Antibody mutations at the surface of an ApaG domain

The target is an ApaG domain from Verrucomicrobiota, possibly one part of a larger protein. The site is a face of beta strands with adjoining loops, and the binder is an antibody Fv.

Target sequence: MPLQFEQLPGLSVSVDQVLYLPHLQVPPEKPHPFAYYLSIHNHSDETVTIVGRKWIVTDEGGETLVVEGDGVVGEKPRLEPGQTFSYNSYHVIAEPSIATGTFFGKTSNGKAVYVRVPDFRLELPLV

Starting design: VH: QVQLVQSGAEVKKPGASVKVSCKGSGYTFTDNFMHWVRQAPGQRLEWIGEIFPKTGNTKYNQKFKGRVTLTVDISASTAYMELSSLRSEDTAVYYCARGKIGPALNTLDIWGQGTLVTVSS VL: DVVMTQSPLSLPVTPGEPASISCRSSQSVLMEGWFNALNWYLQKPGQSPQLLIYGASNRASGVPDRFSGSGSGTDFTLKISRVEAEDVGVYYCMQSYQIPYTFGQGTKVEIK

Folding the sequences together gives this model.
């Protein structure tokens, strides 16, 4: 049977901060870096290990960039009931965009779970 | 004009606790991270943890978790680091450092003058 | 933890001479495929550390252009094109890729 990811009540994500960093060196084709700070909160009764993430970054024209991979910042955090894991990273864009993220995890009894990140905007300052 | 001013040197016995203060001025205290770093004599710098004053959210080096507590007093623009169950190897200079959010993440651009904590029997 | 290894640990120089310091991480500190979470600090004698370089190659405000940083992933270099007397002290690299953030052992630059 294919692996199915289910929502886990009590597992949530907060977007703590999103910052535009215009002076940071970036790839030339994506000149606008944004830092984001996230917290993954486990208010469930289960221990959850975060094993991966997927980001979909959609610009104003509907173009998408998909970023996915194992773990989070080189780790697979294990969250016991009541624990929080916080981290920061970057998105780079060419055009104003909306970031849509999902974290994937497993409970200690092997249940596959996911949690959505509240969407957040990557907006350039007005001229 | 941005500066971080720390409390003075402390001498403690093993098993005691110490609380170091760090007052920030010349910038918006709540919009920047505060980090704590220590340096034992002749040793490398060692990151202890960080706190975001606006939310009170903390992250700790697991080496110190259980013994270190970071707090802030927003009205006084002051951060605190408390280290308990002191050992002789905790003898070090303790720094606060601002994690300015403008240039890049975790850039410790302004440092306090350091607070020497000596733990001796 | 990410282990940061500097070389050399001691670097005697003559003023006007170039200096080069290596920093190697035990794993890549390249965030998101483009950002190197690697900073350089100088601790002058009797002083607190000061930020020199962030993001491997970006000079902090007020840092002279004789300081430059380069490298990516696991191997990084700080260069001083012409050492001045006020450049003496201990240089540290720091990774900010994952908690706990970690520093190299330090490289002591001194006048010989």
């Amino acid at each position: 049977m294919p692996l199915q990811f289910e929502q886990l009540p009590g597992l949530s994500v907060s977007v703590d901060q999103v910052l535009y960093l215009p002076h940071l060196q970036v790839p030339p084709e994506k000149p606008h870096p944004f830092a984001y700070y996230l917290s993954i909160h486990n208010h469930s009764d289960e221990t959850v290990t975060i094993v991966g993430r997927k980001w979909i970054v959609t610009d104003e024209g509907g173009e998408t960039l998909v970023v996915e991979g194992d773990g989070v910042v080189g780790e697979k955090p294990r969250l016991e009931p009541g624990q929080t894991f916080s981290y920061n990273s970057y998105h780079v864009i060419a055009e104003p965009s909306i970031a849509t993220g999902t974290f994937f995890g497993k409970t200690s009894n092997g249940k596959a779970v996911y949690v959505r990140v509240p969407d957040f905007r990557l907006e350039l300052p007005l001229v | 004009q941005v500066q971080l001013v720390q409390s003075g040197a402390e001498v403690k016995k093993p098993g005691a606790s110490v609380k170091v203060s760090c007052k920030g001025s010349g910038y918006t205290f709540t919009d920047n991270f505060m980090h704590w770093v220590r340096q034992a004599p002749g040793q490398r710098l060692e990151w202890i943890g960080e706190i975001f004053p606006k939310t009170g959210n903390t992250k700790y080096n697991q080496k110190f978790k259980g013994r270190v507590t970071l707090t802030v007093d927003i009205s006084a623009s002051t951060a605190y680091m408390e280290l308990s169950s002191l050992r002789s190897e905790d003898t070090a200079v303790y720094y606060c450092a601002r994690g300015k959010i403008g240039p890049a993440l975790n850039t410790l651009d302004i440092w306090g003058q350091g607070t020497l904590v000596t733990v001796s029997s | 933890d990410v282990v940061m290894t500097q070389s050399p640990l001691s670097l005697p120089v003559t003023p006007g001479e170039p200096a080069s310091i290596s920093c190697r991480s035990s794993q890549s500190v390249l965030m998101e495929g483009w950002f190197n979470a690697l900073n350089w600090y100088l601790q002058k004698p009797g002083q607190s550390p000061q930020l020199l370089i962030y993001g491997a190659s970006n000079r902090a405000s007020g840092v002279p252009d004789r300081f430059s940083g380069s490298g990516s992933g696991t191997d990084f270099t700080l260069k001083i094109s012409r050492v001045e007397a006020e450049d003496v002290g201990v240089y540290y690299c720091m990774q900010s890729y994952q908690i706990p953030y970690t520093f190299g052992q330090g490289t002591k630059v001194e006048i010989k």

Numbering is sequential along each chain, not by an antibody scheme. Binder residues carry VH or VL, and residues without a prefix belong to the target. All structures and outcomes here are computed predictions, and none is measured in the laboratory.

At the start, VH faces strand residues including Q17, Y37, S86 and Y90, while VL CDR1 lies against Y90 and the loop from L24 to P27. Each trial mutates the template, meaning the best design so far, and is compared with it.

What does VH N57→S do in CDR2, where the asparagine only grazes D16? It is expected to enhance affinity greatly, and the variant becomes the template. Serine hydrogen-bonds to the backbone of T84 and S86 and rests against F85 and S86, while VH F52 moves from Q17 to Y37 and S86. A short polar side chain probably lets the loop settle close to this strand.

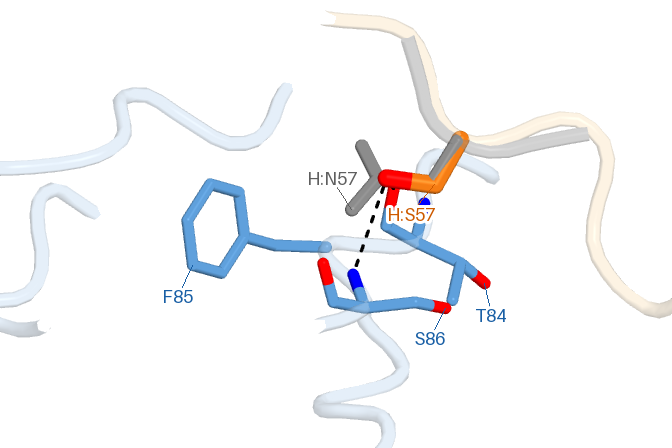
VH N57→S near T84, F85 and S86, with the old binder laid onto the new pose, the old side chain gray, the new one orange and target residues blue. Only one of the repeated predictions is pictured each time, with dashes for its possible hydrogen bonds; a bond that most other predictions lack is treated as absent in the text.

How does VH F52→I fare, replacing the CDR2 ring that now lies against Y37 and S86? It underperforms in silico by a wide margin. No reliable pose emerges, so its contacts are unknown, but a branched aliphatic group may be a poor substitute for a flat ring here.

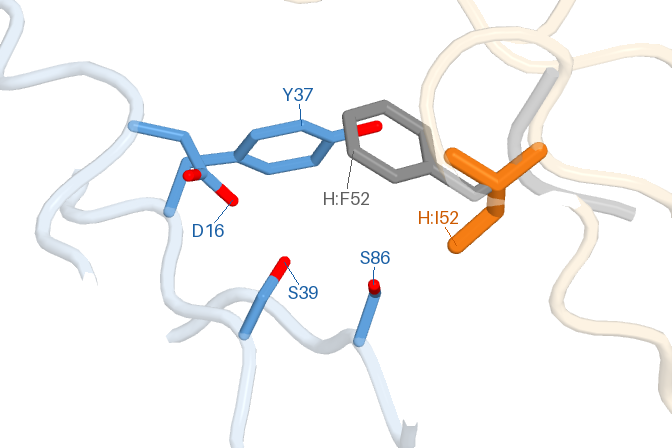
VH F52→I, shown with D16, Y37, S39 and S86.

What follows from VH S57→R, at the serine bonded to the backbone of T84 and S86? A large loss of affinity is expected. The complex cannot be modelled with confidence. Arginine is plausibly too long for a position so near the strand.

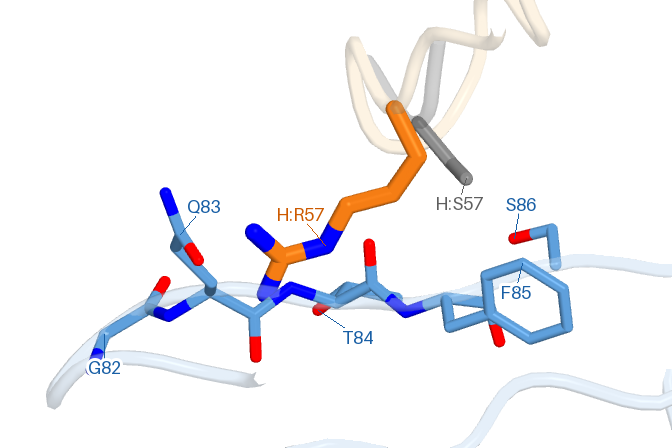
VH S57→R, laid onto the earlier pose beside G82 through S86.

And VH F52→Y, which adds a hydroxyl to the ring touching Y37 and S86? This variant outperforms the template in silico and takes its place. Tyrosine keeps both contacts, reaches D16 and hydrogen-bonds to Q17, although VH K54 loses its salt bridge to D16. The likely benefit is an added polar bond with the aromatic packing preserved.

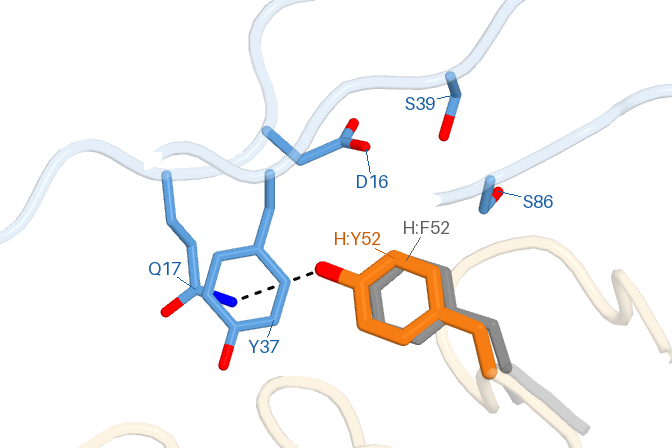
VH F52→Y among D16, Q17, Y37, S39 and S86.

What about VH D31→W in CDR1, where aspartate touches Q17 and bonds to it through its own backbone? The mutation is expected to reduce affinity. Tryptophan retains those contacts and adds D16, but the bond from VH Y52 to Q17 disappears. The bulky ring may disturb its neighbour by more than its own packing is worth.

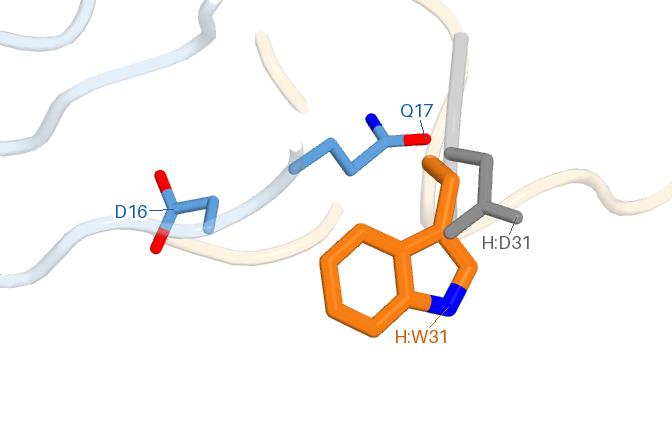
VH D31→W beside D16 and Q17.

Does VH T55→Q matter, given that this CDR2 threonine leans on T84 and hydrogen-bonds to S86? Predicted affinity is about the same, and the template keeps threonine. Glutamine bonds to S14 and D16 and touches S39, while VH S57 trades its bonds to the target backbone for other contacts with T84 and S86. Gains and losses seem to cancel.

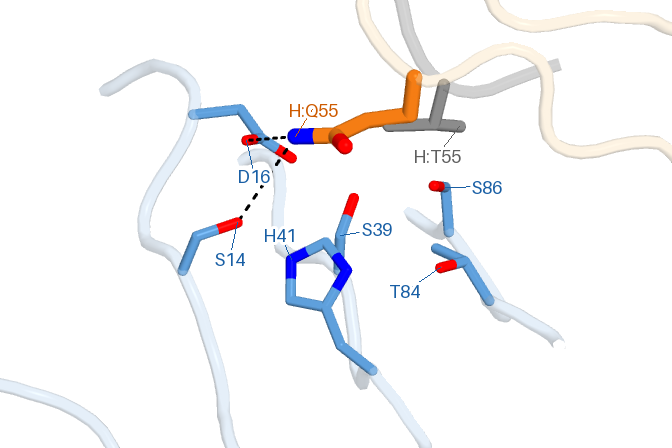
VH T55→Q with S14, D16, S39, H41, T84 and S86.

What happens with VH P103→I + VL F35→L, changing a CDR3 proline that skims L21 and L24 and a CDR1 ring that rests on Y90? The pair underperforms in silico. Isoleucine only brushes Y90, leucine still meets it, and VH L105 loses A35, Y37 and S89. That loosened packing may explain the result, but neither mutation can be blamed alone.

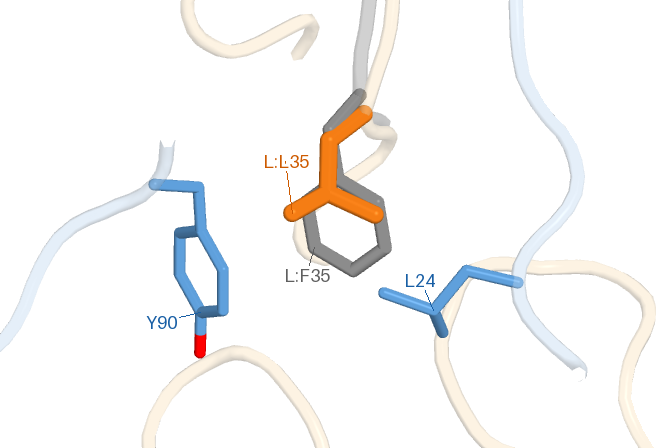
VL F35→L, one mutation of the pair, near L24 and Y90.

How does VL F35→G compare, with the side chain that meets Y90 removed altogether? It is expected to reduce affinity sharply, and the prediction settles on no trustworthy pose. Glycine probably costs both packing surface and loop rigidity.

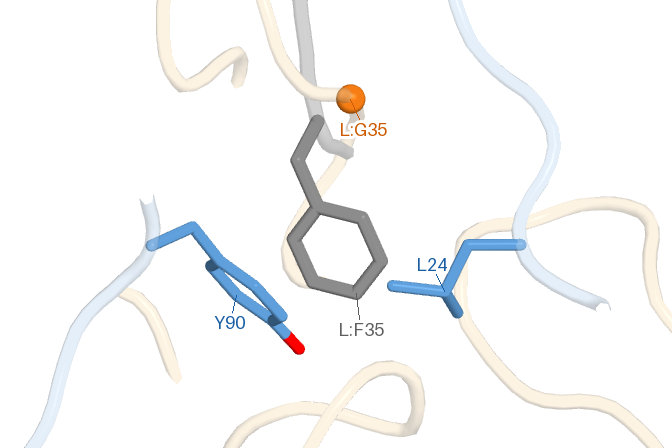
VL F35→G, laid onto the earlier pose with L24 and Y90.

What comes of VL E32→Y + VL S57→Q, where the CDR1 glutamate forms a salt bridge with R53 and the CDR2 serine scarcely reaches Q25? In silico, the variant underperforms the template. Tyrosine bonds to S89 and touches Y90, and glutamine bonds to Q25. However, the salt bridge goes, as do the bond from VH N106 to N88 and the contact of VL M31 with Y90. These losses may outweigh the gains, though the two mutations cannot be separated.

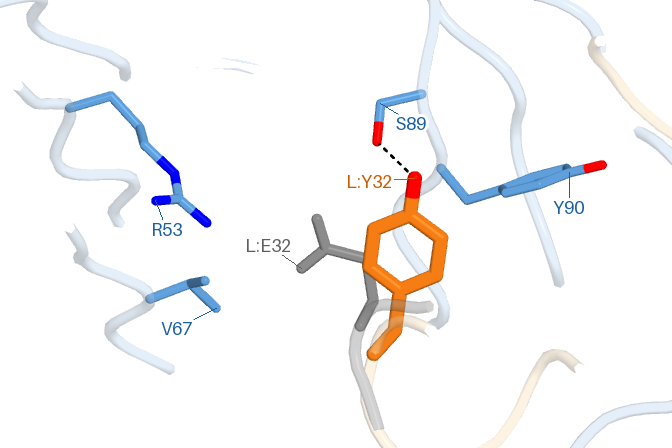
VL E32→Y, one mutation of the pair, with R53, V67, S89 and Y90.

In VH CDR3, VH K100 lies at the fringe of Y37, while VH L105 nestles among A35, Y37, N88, S89 and Y90, its backbone bonded to Y90. What does VH K100→P + VH L105→I do? Together they are expected to reduce affinity substantially. The proline backbone gains a bond to Y37, but isoleucine gives up A35, S89 and the bond to Y90. Branching nearer the backbone may spoil the fit, or proline may distort the loop.

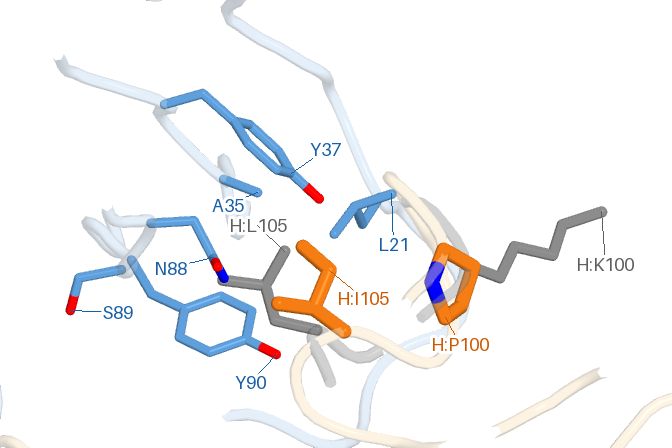
VH K100→P + VH L105→I with L21, A35, Y37, N88, S89 and Y90.

What is the effect of VH A104→F, at a CDR3 alanine in faint contact with L24 and Y90? The variant falls far below the template in silico. The ring packs against L24, but VH L105 loses A35, VH N106 its bond to N88, and VL M31 its contact with Y90. Extra bulk here appears to displace the surrounding residues.

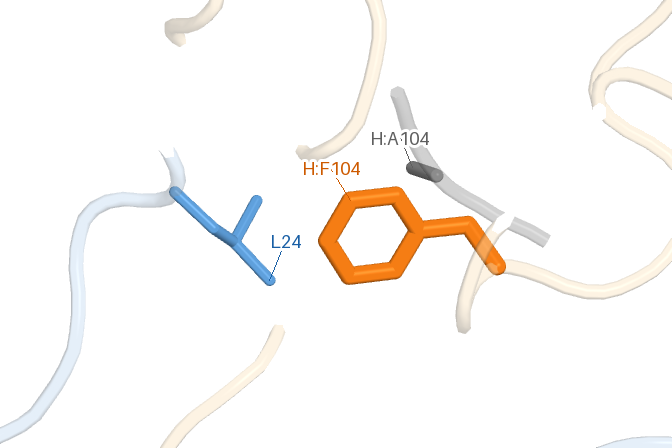
VH A104→F beside L24, with the old binder laid onto the new pose.

How does VH S57→V turn out, at the serine that bonds to the backbone of T84 and S86? Predicted affinity drops steeply, and no dependable pose is found. Valine is fairly small but has no hydroxyl. Taken with asparagine and arginine, it suggests that this position needs both compactness and hydrogen bonding.

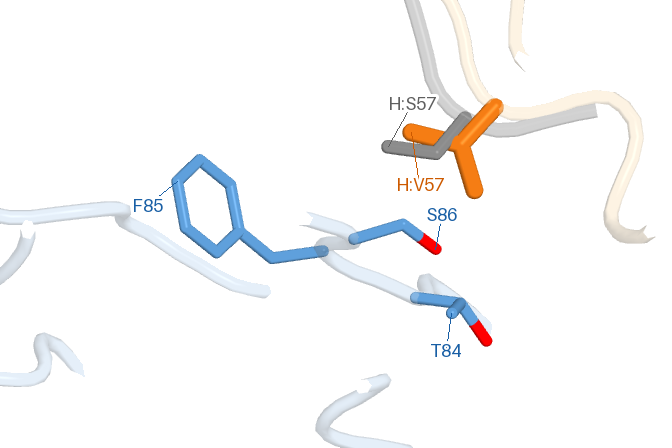
VH S57→V with T84, F85 and S86.

What about VL W34→I, where the CDR1 tryptophan spans V26, P27, Y90 and V92? It strongly underperforms in silico. Isoleucine holds on to V26, P27 and V92 but misses Y90. The broad indole ring is probably needed to reach the target loop and Y90 at once.

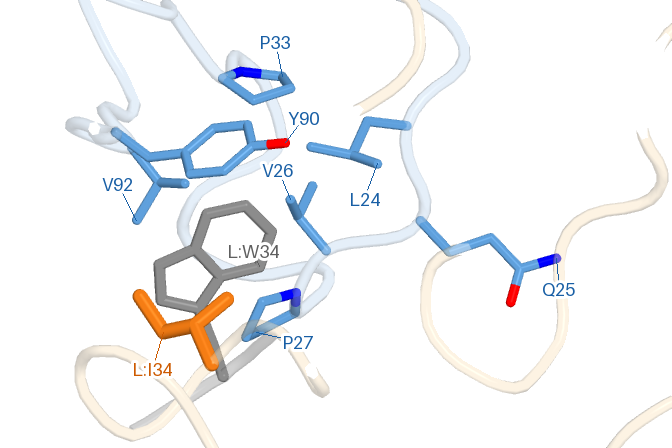
VL W34→I with L24 through P27, P33, Y90 and V92.

Next door, what does VL F35→W make of the phenylalanine's contact with Y90? This mutation is expected to reduce affinity. Tryptophan keeps Y90 and adds L24, so the contacts do not explain the decline. Since glycine also fares poorly, phenylalanine may simply be nearer the size this space allows.

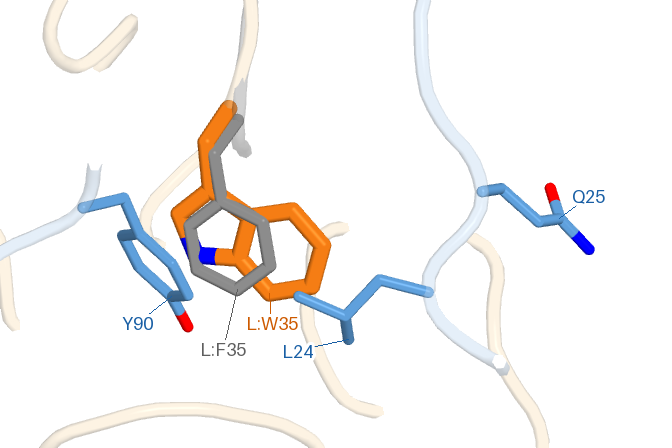
VL F35→W near L24, Q25 and Y90.

How does VH P103→L fare, at the proline lightly touching L21 and L24? It underperforms heavily in silico. The leucine backbone bonds to H23 and VL gains contacts with L24, P33 and S89, but VH D31 lets go of Q17 and VH F33 of S86. The binder may be tilting toward the target loop at the expense of VH CDR1.

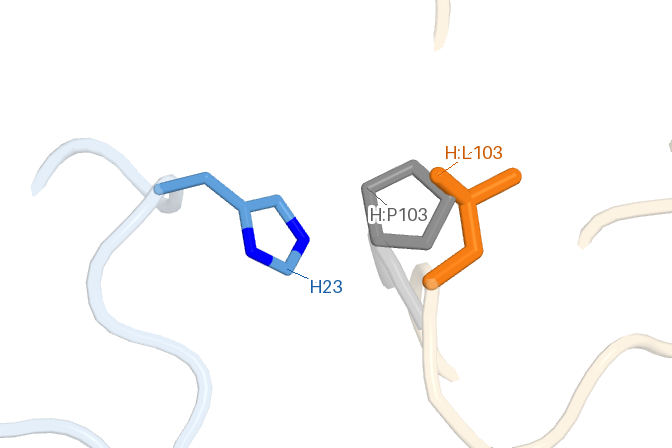
VH P103→L beside H23.

Does VL M31→Q make a difference where the CDR1 methionine lies on Y90? Expected affinity is essentially unchanged, so methionine stays. Glutamine also lies on Y90, and VL F35 picks up L24. A flexible side chain of similar length seems to serve, even a polar one.

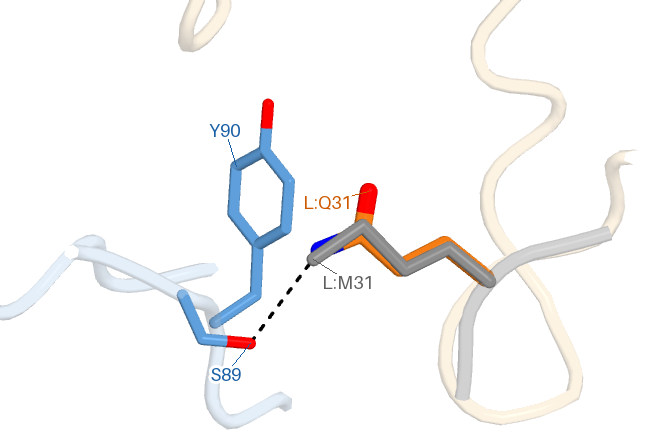
VL M31→Q next to S89 and Y90.

What results from VH K100→A + VH P103→I, where lysine is marginally in contact with Y37 and proline with L21 and L24? The pair is expected to enhance affinity and is carried forward. Alanine still hardly meets Y37, while the isoleucine backbone and framework residue VL Y54 bond to H23. VL W34 gains P33 and VL F35 gains L24, although VL I99 leaves E75. VH D31 loses its packing on Q17 but, unlike in the VH P103→L variant, keeps its hydrogen bond. Engaging the loop while sparing more of the strand contacts may be the advantage. VH P103→I also appears in an underperforming pair, so neither mutation earns the credit alone.

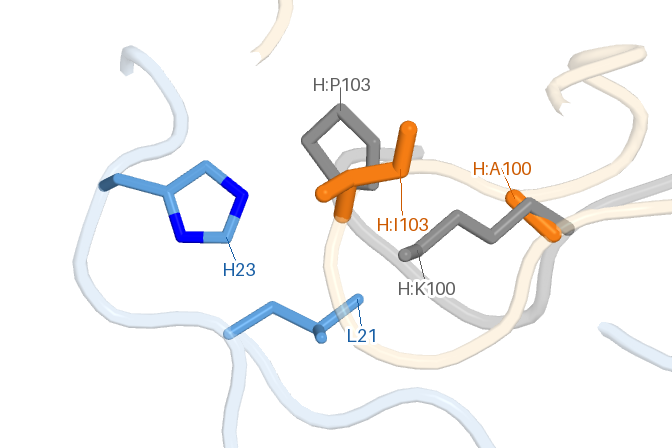
VH K100→A + VH P103→I with L21 and H23.

The best design overall carries VH F52→Y + VH N57→S + VH K100→A + VH P103→I, with VL unchanged. It far outperforms the start in silico, and its interface is predicted with confidence.

Final design: VH: QVQLVQSGAEVKKPGASVKVSCKGSGYTFTDNFMHWVRQAPGQRLEWIGEIYPKTGSTKYNQKFKGRVTLTVDISASTAYMELSSLRSEDTAVYYCARGAIGIALNTLDIWGQGTLVTVSS VL: DVVMTQSPLSLPVTPGEPASISCRSSQSVLMEGWFNALNWYLQKPGQSPQLLIYGASNRASGVPDRFSGSGSGTDFTLKISRVEAEDVGVYYCMQSYQIPYTFGQGTKVEIK

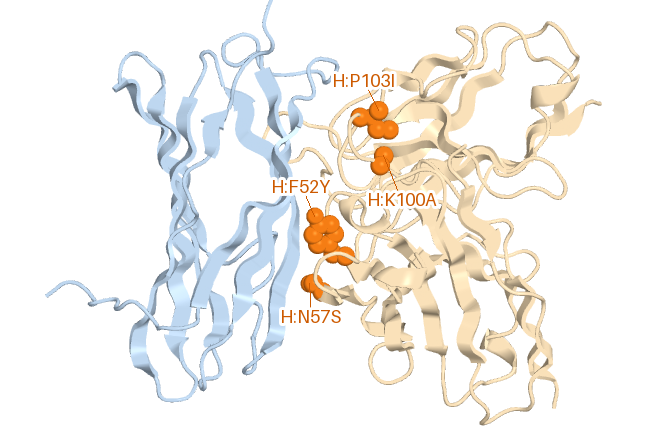
The whole final complex, with the target pale blue, the binder pale orange and side chains that differ from the start as orange spheres.

Along the strands of this target, the predictions favor a small hydrogen-bonding serine at VH 57, against the backbone of T84 and S86, and an aromatic ring at VH 52, preferably tyrosine to reach Q17. VH F33 shares the packing on Y37 and S86. Around Y90 they favor hydrophobic side chains of particular shapes: leucine at VH 105, though it is only changed in a pair, tryptophan at VL 34 and phenylalanine at VL 35. In VH CDR3, they favor keeping alanine at VH 104 and combining alanine at VH 100 with isoleucine at VH 103, whose backbone meets H23.

Glutamine is tolerated at VH 55 and VL 31. The predictions disfavor long or nonpolar residues at VH 57, large rings at VH 31 and VH 104, leucine on its own at VH 103, and loss of the rings at VH 52, VL 34 or VL 35. Several underperforming variants gain contacts at the mutated position, so any such gain should be weighed against what the rest of the interface gives up.